# Antibody Fv design against a bacterial short chain dehydrogenase

Target, a bacterial short chain dehydrogenase: MKLKDKVAVITGSSKGIGAGIAKEYAKEGAKVVVNYASSKESADRVVAEITRNGGTAIAVQADISKIADIKRLFEEVNKAYGKLDILVNNASVWRYEMLAD

Starting Fv, numbered sequentially along each chain: VH: EVQLVESGGGLVQPGGSLRLSCATSGYTISDYDHHWMRQAPGKGLEWVAGIDTSSGGTSYADSVKGRFTISVDKSKNTLYLQMNSLRAEDTAVYYCARVIPPGGIVSRDDTPVWGQGTLVTVSS VL: DIQMTQSPSSLSASVGDRVTITCRASQDVGYLFNWYQQKPGKAPKLLIYYLFLLASGVPSRFSGSGSGTDYTLTISSLQPEDFATYYCQQALDLPLTFGAGTKVEIK

Backbone model:
């Protein structure tokens, strides 16, 4: 298990690619936080699948566009797991220019 | 152990050229973005240039655009800054850094690491 | 470009004091915000990333906070090794931009 005892937060992980990452990290031994903004039912299904397969996960509501929600998210992670090792962040990326000739 | 070591600084006259090197070790250079920052004597920090090592995309501060070129040699795990048409205001300690991009995967062990810096003095 | 207005430019404090350093960003940068510490003759060292998270090896007396475009670094009980210059830095957009720095000196 590559991520044994690591604590990971995956932002926007109640659906899609984020949910897939959360499930895969849990398979690798991570303790996972499934973050959702509004889709509690979807997040709970991801957590249930992880725990059914012997993994560890919780769901935490946070709108990552709001500083107060991010602060609370990190506090909840610390409260549940005592640390944060990995953040999988679906935020925008820096814009670079390619060499076009 | 993650290390970045700059070299190639020195004294150069205005209009001259210099190439800085940043030797990296302890990680895979293509997994991260790399930037050059600088600090004029007694002054604050200024971002100079950045490269997405995996795609080769680059970006430059307006003050250096057209004069400086950031590049990477993945086979040597080395980042470069080619500095042309140097000016007195380019005098600074230059730092290379492995940096955290806004998106993707960020591990607590993958936080930004800066080199110790190399001094470039542009003076007549 | 995103301007970072850091204050104060310097301050004097005693060991054990609570120290607060602020930065104002010219636009909302969310949690894409870092704090650096620099001692004379040394490279900058990351203290706080993503506004709230302590870098490895950074003591818990350091904390970050933000409200709107105002961002704060707090040292809850200043120690002798904390006398340094501190820089805020936004990580939202290129060019990355830094505050002008705050020099923390022993009183």
């Amino acid at each position: 298990m590559k991520l044994k005892d690591k604590v990971a937060v995956i932002t926007g992980s109640s659906k899609g690619i984020g949910a897939g990452i959360a499930k895969e990290y849990a398979k690798e031994g991570a303790k996972v936080v499934v973050n959702y903004a509004s889709s509690k039912e979807s997040a709970d299904r991801v957590v249930a699948e992880i725990t059914r397969n012997g993994g560890t996960a919780i769901a935490v509501q946070a709108d990552i566009s709001k500083i107060a929600d991010i602060k609370r998210l990190f506090e909840e992670v610390n409260k549940a797991y005592g640390k944060l090792d990995i953040l999988v962040n679906n935020a925008s990326v820096w814009r670079y220019e390619m060499l076009a000739d | 152990e993650v290390q970045l070591v700059e070299s190639g600084g020195g004294l150069v006259q205005p209009g001259g050229s210099l190439r800085l090197s940043c030797a990296t070790s302890g990680y895979t250079i293509s997994d991260y973005d790399h930037h050059w920052m600088r600090q004029a004597p007694g002054k604050g920090l200024e971002w100079v240039a950045g490269i997405d090592t995996s795609s080769g995309g680059t970006s430059y501060a307006d003050s250096v655009k057209g004069r400086f070129t950031i590049s990477v040699d993945k086979s040597k795990n080395t980042l470069y800054l080619q500095m042309n048409s140097l000016r007195a205001e380019d005098t600074a300690v230059y730092y290379c850094a492995r940096v955290i991009p806004p998106g993707g995967i960020v591990s607590r062990d993958d936080t930004p690491v800066w080199g110790q810096g190399t001094l470039v003095t542009v003076s007549s | 470009d995103i301007q970072m207005t850091q204050s104060p430019s310097s301050l004097s404090a005693s060991v054990g004091d609570r120290v607060t350093i602020t930065c104002r960003a010219s636009q909302d940068v969310g949690y894409l915000f870092n704090w650096y510490q620099q001692k004379p003759g040394k490279a900058p060292k990351l203290l706080i990333y993503y506004l709230f998270l302590l870098a490895s090896g950074v003591p818990s007396r350091f904390s970050g906070s933000g409200s709107g475009t105002d961002y704060t670094l707090t040292i809850s009980s200043l120690q002798p090794e904390d006398f340094a210059t501190y820089y805020c830095q936004q990580a939202l957009d290129l060019p990355l931009t830094f505050g002008a720095g705050t020099k923390v000196e022993i009183k």

All structures and binding effects described here are computed predictions, and none has been measured.

## CDR-H3 and neighboring loops

Step 1 combines VH T58N, P101L and P102W with VL Y31F. VH T58 makes a backbone hydrogen bond to target E97, the prolines pack on target W94, and VH P102 and VL Y31 hydrogen-bond to target N89. The variant scores far below the starting design, which remains the template. No reliable pose emerges, though replacing both prolines may disturb the shape of CDR-H3.

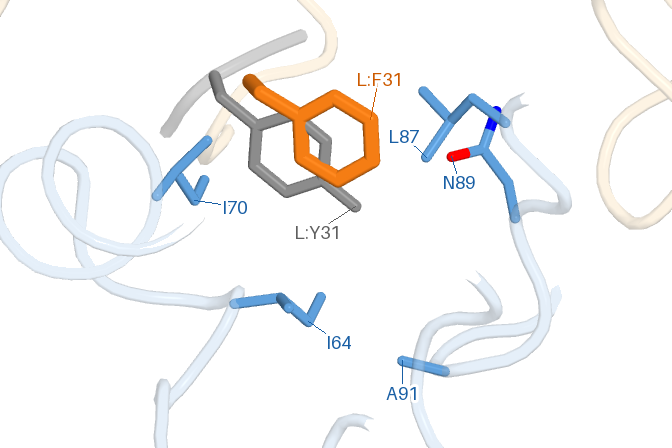
VL Y31F near target I70, L87 and N89, with the old side chain gray, the new one orange and target residues blue. Dashes in these pictures mark polar contacts in a single prediction; a bond that most other predictions lack is treated as absent in the text.

Step 2 makes VH I105G and V106P and VL G30K and F52Y. VH I105 packs on target V88, and VH V106 pairs with the target L87 backbone. VL G30 grazes target I67, while VL F52 covers target I67, I70, K71 and F74. The design ranks lower, with an uncertain pose. Proline lacks a backbone NH and may interrupt the strand pairing.

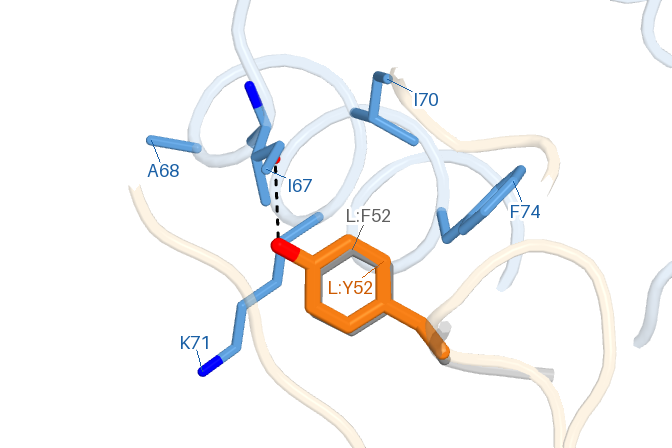
VL F52Y beside target I67, I70, K71 and F74.

Step 3 is VH R108H alone. The arginine meets target D85 through packing, a backbone hydrogen bond and a salt bridge. This change ranks far lower and leaves no dependable pose. Histidine is shorter and mostly neutral, so losing the salt bridge may be costly in this template.

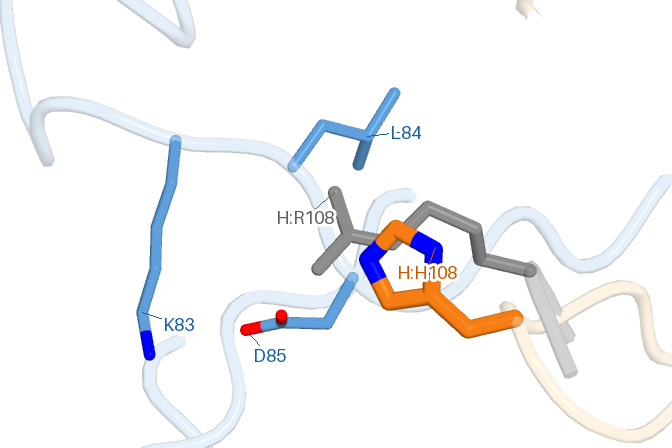
VH R108H near target K83, L84 and D85.

## The target's strand and the W94 loop

Step 4 pairs VH P112S, at a position without steady target contact, with VL L92K, where leucine brushes target W94. The pair scores far above the template and replaces it. VL K92 makes a backbone hydrogen bond to target W94, and VH D33 now packs on that ring, while VH S112 stays off the target. Better seating of the W94 loop is plausible, but neither change is isolated.

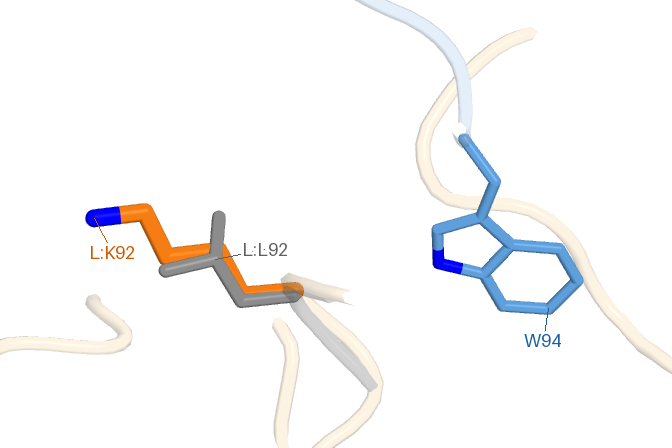
VL L92K beside target W94.

In step 5, VH S55P replaces a serine resting on target M98, and VH G104S replaces a glycine paired with the target N89 backbone. The result ranks far lower. Both contacts fade to glancing ones, and VH D33 leaves target W94 despite added packing elsewhere. The strand pairing may leave little room for a side chain at VH 104.

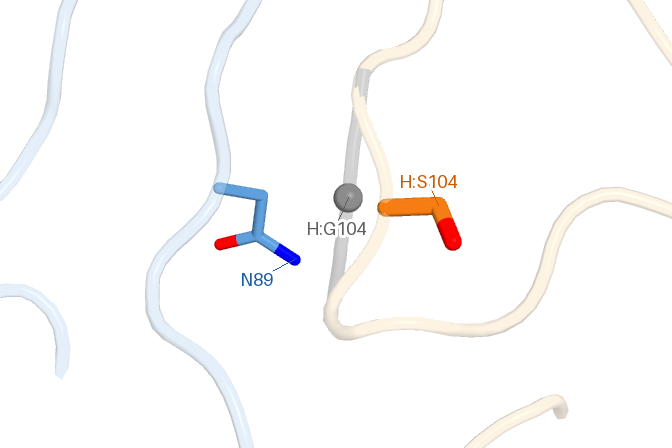
VH G104S beside target N89.

Step 6 tries VH G104S again, now with VL L51F, whose leucine packs on target I67. It too scores far below the template. The phenylalanine extends to target I70 and K71, but VL F52 loses target I67, and the backbone bond to target N89 again disappears. That repeated loss casts suspicion on the serine, although crowding in CDR-L2 may contribute.

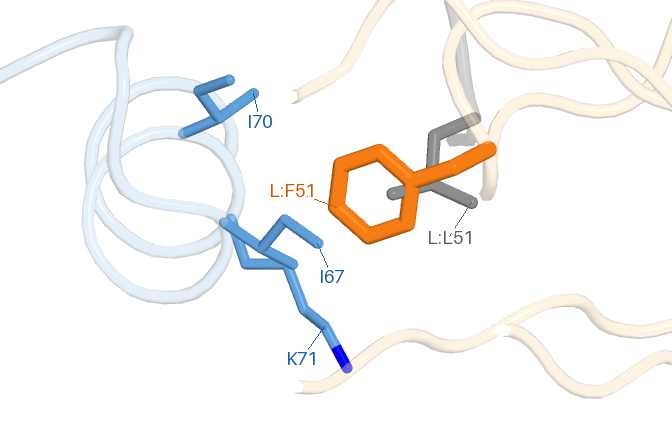
VL L51F against target I67, I70 and K71.

Step 7 introduces VH S107H, where serine skims target D85 and I86, and VL L96E, where leucine packs on target W94. This combination ranks lower. The histidine packs on target I86 and the glutamate forms a salt bridge with target R95, but VL 96, VH D33 and VH H35 all stop packing on target W94. The charge pair probably does not repay the lost cover around the tryptophan.

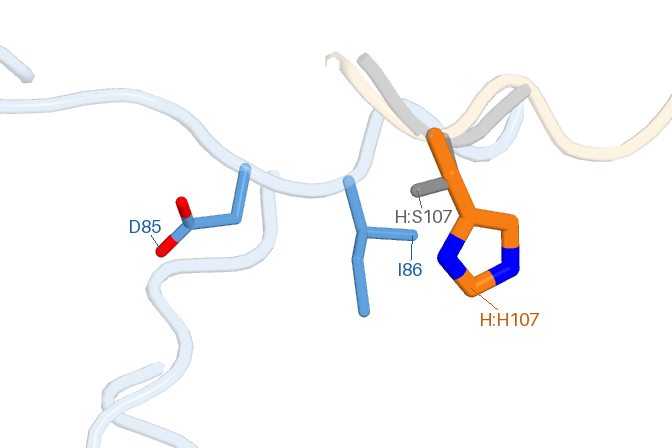
VH S107H near target D85 and I86.

Step 8 makes only VL A91I, at a residue whose backbone hydrogen-bonds to target W94. The variant scores above the template and takes its place. The bond persists and VH P101 loses its packing on target W94, so the contacts do not explain the gain. The branched side chain might steady CDR-L3.

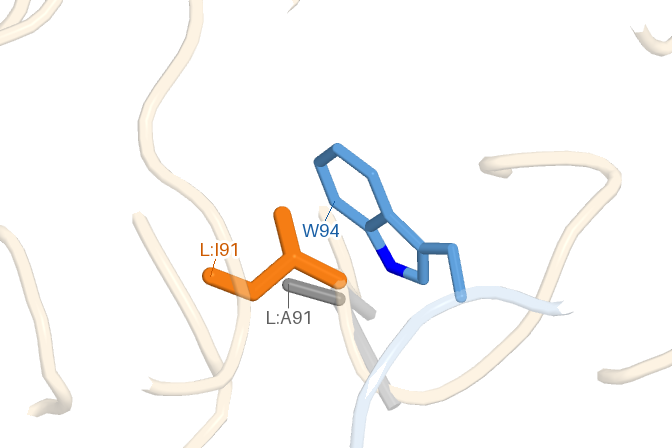
VL A91I beside target W94.

## CDR-H2 and CDR-H3

Step 9 combines VH G50S, D52Q and G57Y with VL L51P. VH D52 packs on target Y96, both glycines lightly touch it, and VL L51 rests on target I67. The set ranks far lower. All the new VH side chains pack on target Y96, yet VH H35 loses its hydrogen bond to it, and CDR-L2 loosens from target I67 and I70. Crowding around the tyrosine or a proline-distorted CDR-L2 could be responsible.

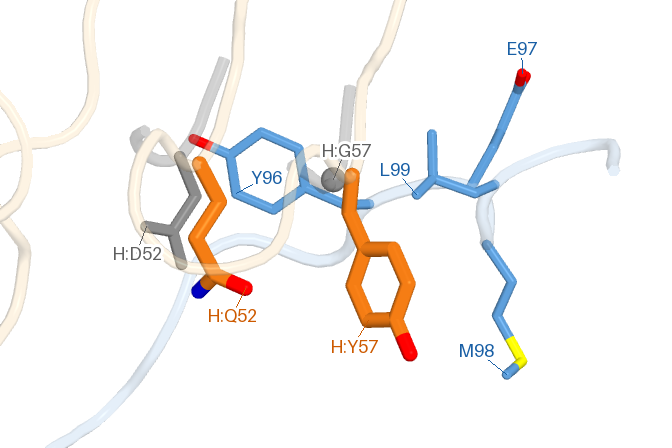
VH G57Y and D52Q near target Y96, E97, M98 and L99.

Step 10 makes VH S107I, at the serine skimming target D85 and I86, and VH S112P, which restores the original proline away from the target. The pair scores below the template. Contacts are essentially unchanged and offer no explanation, though the proline may act through loop conformation.

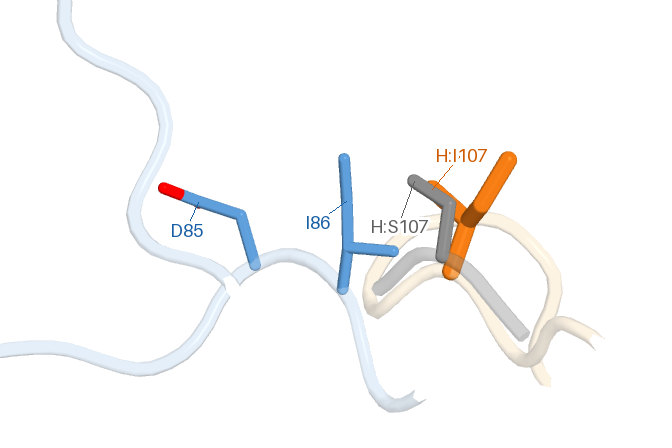
VH S107I near target D85 and I86.

Step 11 brings together VH D52A, G103Y, S107I and R108H. The old residues respectively pack on target Y96, pair with the target S92 backbone, skim target D85 and I86, and form the salt bridge to target D85. The design ranks higher and becomes the template.

VH Y103 packs on target V93, VH P102 gains backbone bonds to target A91 and S92, and VH A52 still touches target Y96. VH H108 keeps the backbone bond to target D85 without the salt bridge, and VH H35 loses its bond to target Y96. Improved pairing at the CDR-H3 tip may outweigh these losses. No single change earns the credit, but the contrast with step 3 shows that the salt bridge is dispensable in this setting.

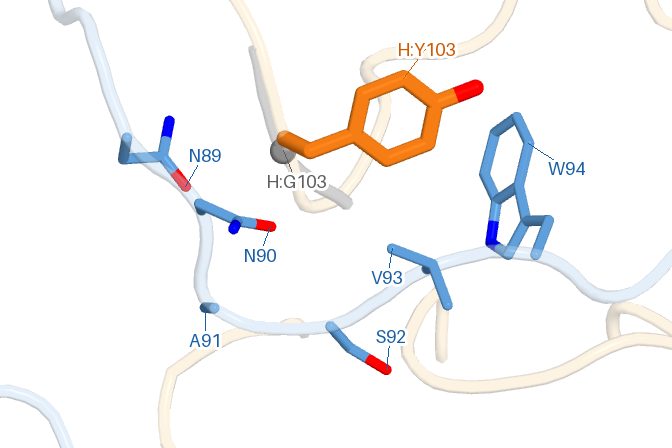
VH G103Y alongside target N89 through W94.

Step 12 makes VH I51T, S59F and G104L and VL Y49F. VH I51 grazes target Y96, VH S59 packs on it, VH G104 pairs with target N89, and VL Y49 has no steady contact. The variant falls far below the template. The pose shifts, with VH Y103 and I105 now pairing with target N89 and L87, and VH D33 and H35 leaving target W94. The leucine may push the strand out of register.

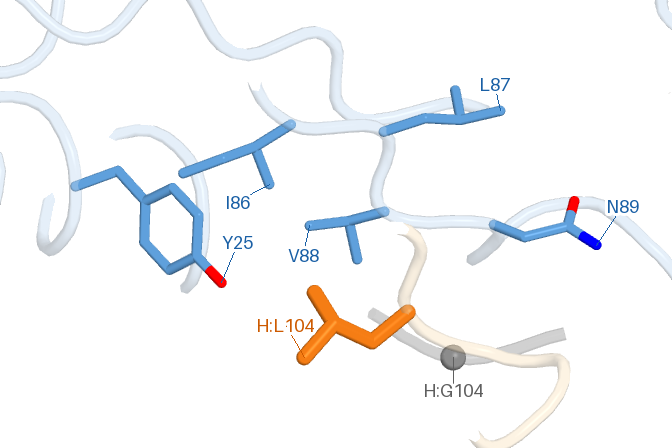
VH G104L near target Y25 and I86 through N89.

## The helical face and the loops flanking it

Step 13 is the single change VL L53Q, at a leucine packed on target F74. It ranks far lower. Glutamine still reaches the ring, but VL Y50 loses its own packing there, and VL K92 loses a backbone bond to target S92. A polar amide probably suits this hydrophobic patch poorly.

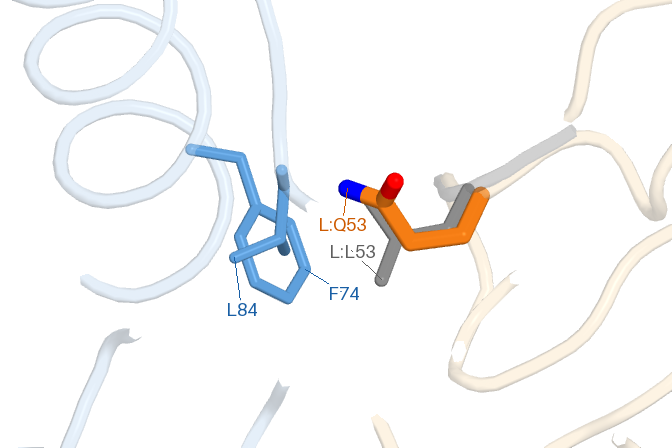
VL L53Q near target F74 and L84.

Step 14 tests VH I107L, where isoleucine only grazes target D85. It scores about level with the template, which is kept. Leucine packs on target I86, but this edge contact apparently adds little.

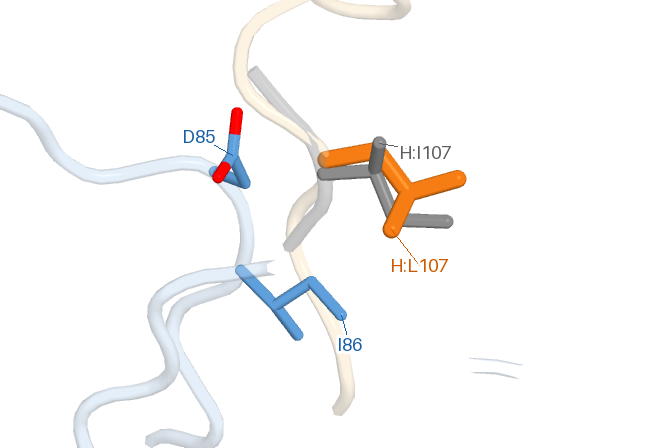
VH I107L near target D85 and I86.

Step 15 pairs VL G30N, at the glycine brushing target I67, with VL Y49K, which lacks steady target contact. The pair ranks far lower. The asparagine hydrogen-bonds to the target I64 backbone and packs on target S65, while VH P102 loses its backbone bonds to target A91 and S92. The lysine stays off the target, but could unsettle the framework that supports CDR-H3.

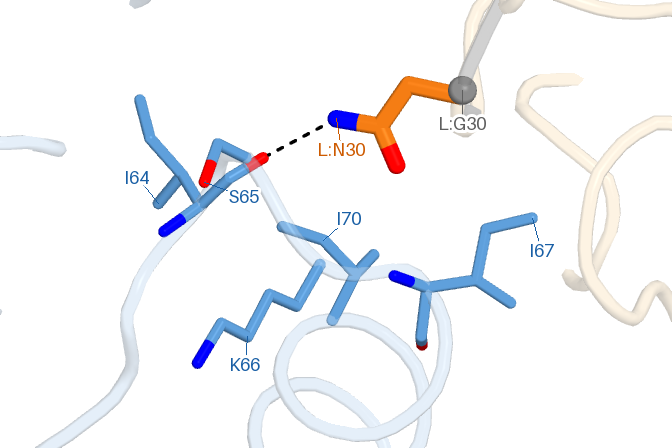
VL G30N near target I64, S65, K66, I67 and I70.

Step 16 combines VH G50K and T58I with VL Y49R and L96S. VH G50 borders target Y96, VH T58 pairs with target E97, VL Y49 lies off the target, and VL L96 packs on target W94. This design scores far below the template. In a shifted pose, none of the new residues holds a steady contact, and VH D33 loses target W94 and Y96. A bulky lysine and a small serine probably spoil the pocket for these rings.

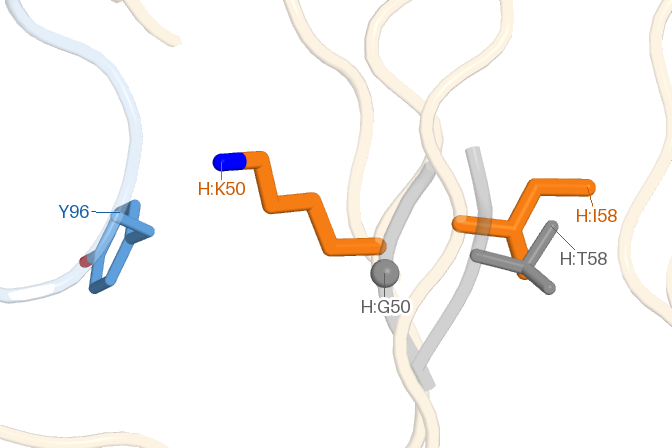
VH T58I and G50K near target Y96, with the old binder laid onto the new pose.

Step 17 makes VH Y103I and VL F52P, L53F and L96Q. The old side chains pack respectively on target V93, the helix from I67 to F74, F74 itself, and W94. The variant ranks far lower. CDR-L2 slides toward target N78, giving up I67, I70 and K71, and VH P102 loses its backbone bonds to target A91 and S92. The new contacts farther along the helix seem a poor substitute.

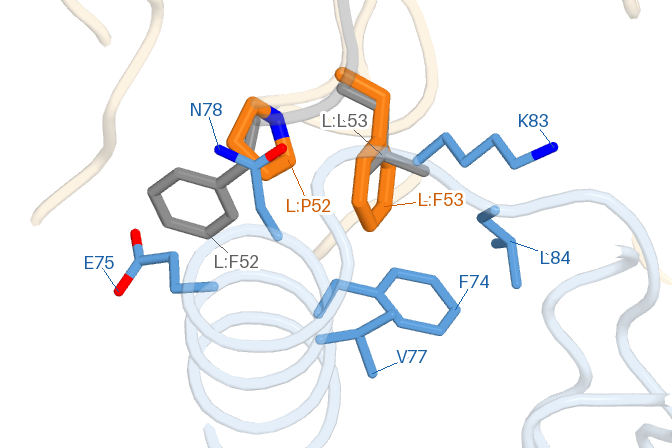
VL F52P and L53F near target F74, N78 and L84, with the old binder laid onto the new pose.

Step 18 enlarges two packing residues through VH V99F, against target W94, and VL F52W, against target I67, I70, K71 and F74. The result scores far below the template. No trustworthy pose is obtained, so overfilling of either site is only a possibility.

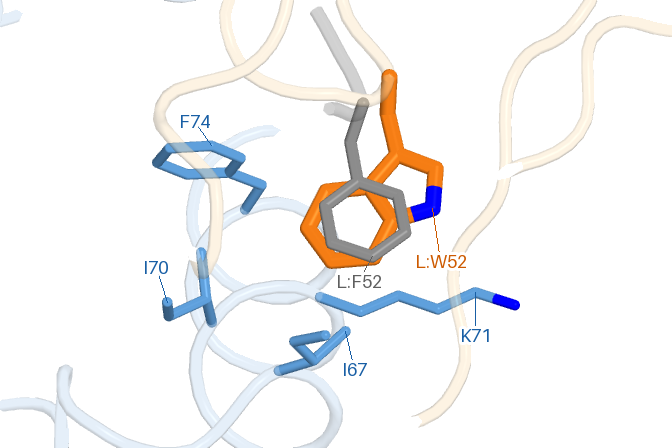
VL F52W beside target I67, I70, K71 and F74.

## The assembled interface

The best design is the step 11 template, which carries VH D52A, G103Y, S107I, R108H and P112S with VL A91I and L92K. It ranks far higher than the start, and its interface is predicted with confidence.

Final Fv: VH: EVQLVESGGGLVQPGGSLRLSCATSGYTISDYDHHWMRQAPGKGLEWVAGIATSSGGTSYADSVKGRFTISVDKSKNTLYLQMNSLRAEDTAVYYCARVIPPYGIVIHDDTSVWGQGTLVTVSS VL: DIQMTQSPSSLSASVGDRVTITCRASQDVGYLFNWYQQKPGKAPKLLIYYLFLLASGVPSRFSGSGSGTDYTLTISSLQPEDFATYYCQQIKDLPLTFGAGTKVEIK

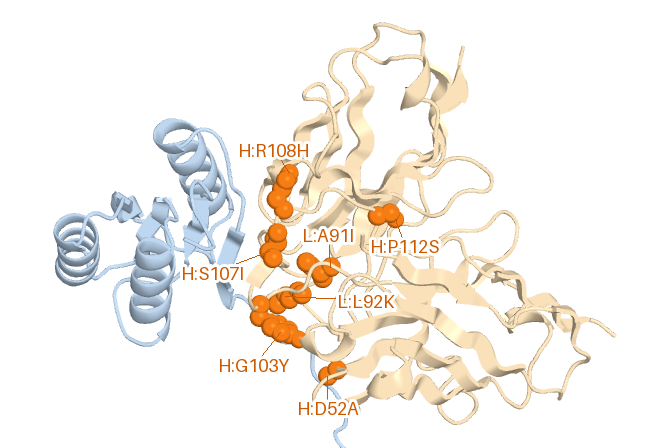
The final complex, with the target pale blue, the binder pale orange and side chains that differ from the start as orange spheres.

The predictions favor a CDR-H3 that pairs backbone to backbone with target D85, L87, N89, A91 and S92. This arrangement uses proline at VH 102, glycine at VH 104 and branched hydrophobic residues at VH 105 and 106. Every variant with a side chain at VH 104 ranks far lower, although each carries other changes. VH 107 accepts isoleucine or leucine, and histidine at VH 108 is favored only alongside other changes.

Target W94 and Y96 prefer a close-fitting enclosure of VH D33, H35, V99 and P101 and VL L94 and L96, with isoleucine at VL 91 and compact residues in CDR-H2. The target helix from I67 to F74 prefers the hydrophobic and aromatic set of VL Y31, Y50, L51, F52 and L53, with VL Y50 also hydrogen-bonding to target N89.

The predictions argue against a polar residue at VL 53 and, less directly, against polar residues at VL 96, prolines in CDR-L2, positive charge at VL 49 and added bulk around target W94 and Y96. Extra contacts at the rim are not expected to improve binding when they cost the strand pairing or the packing on these rings.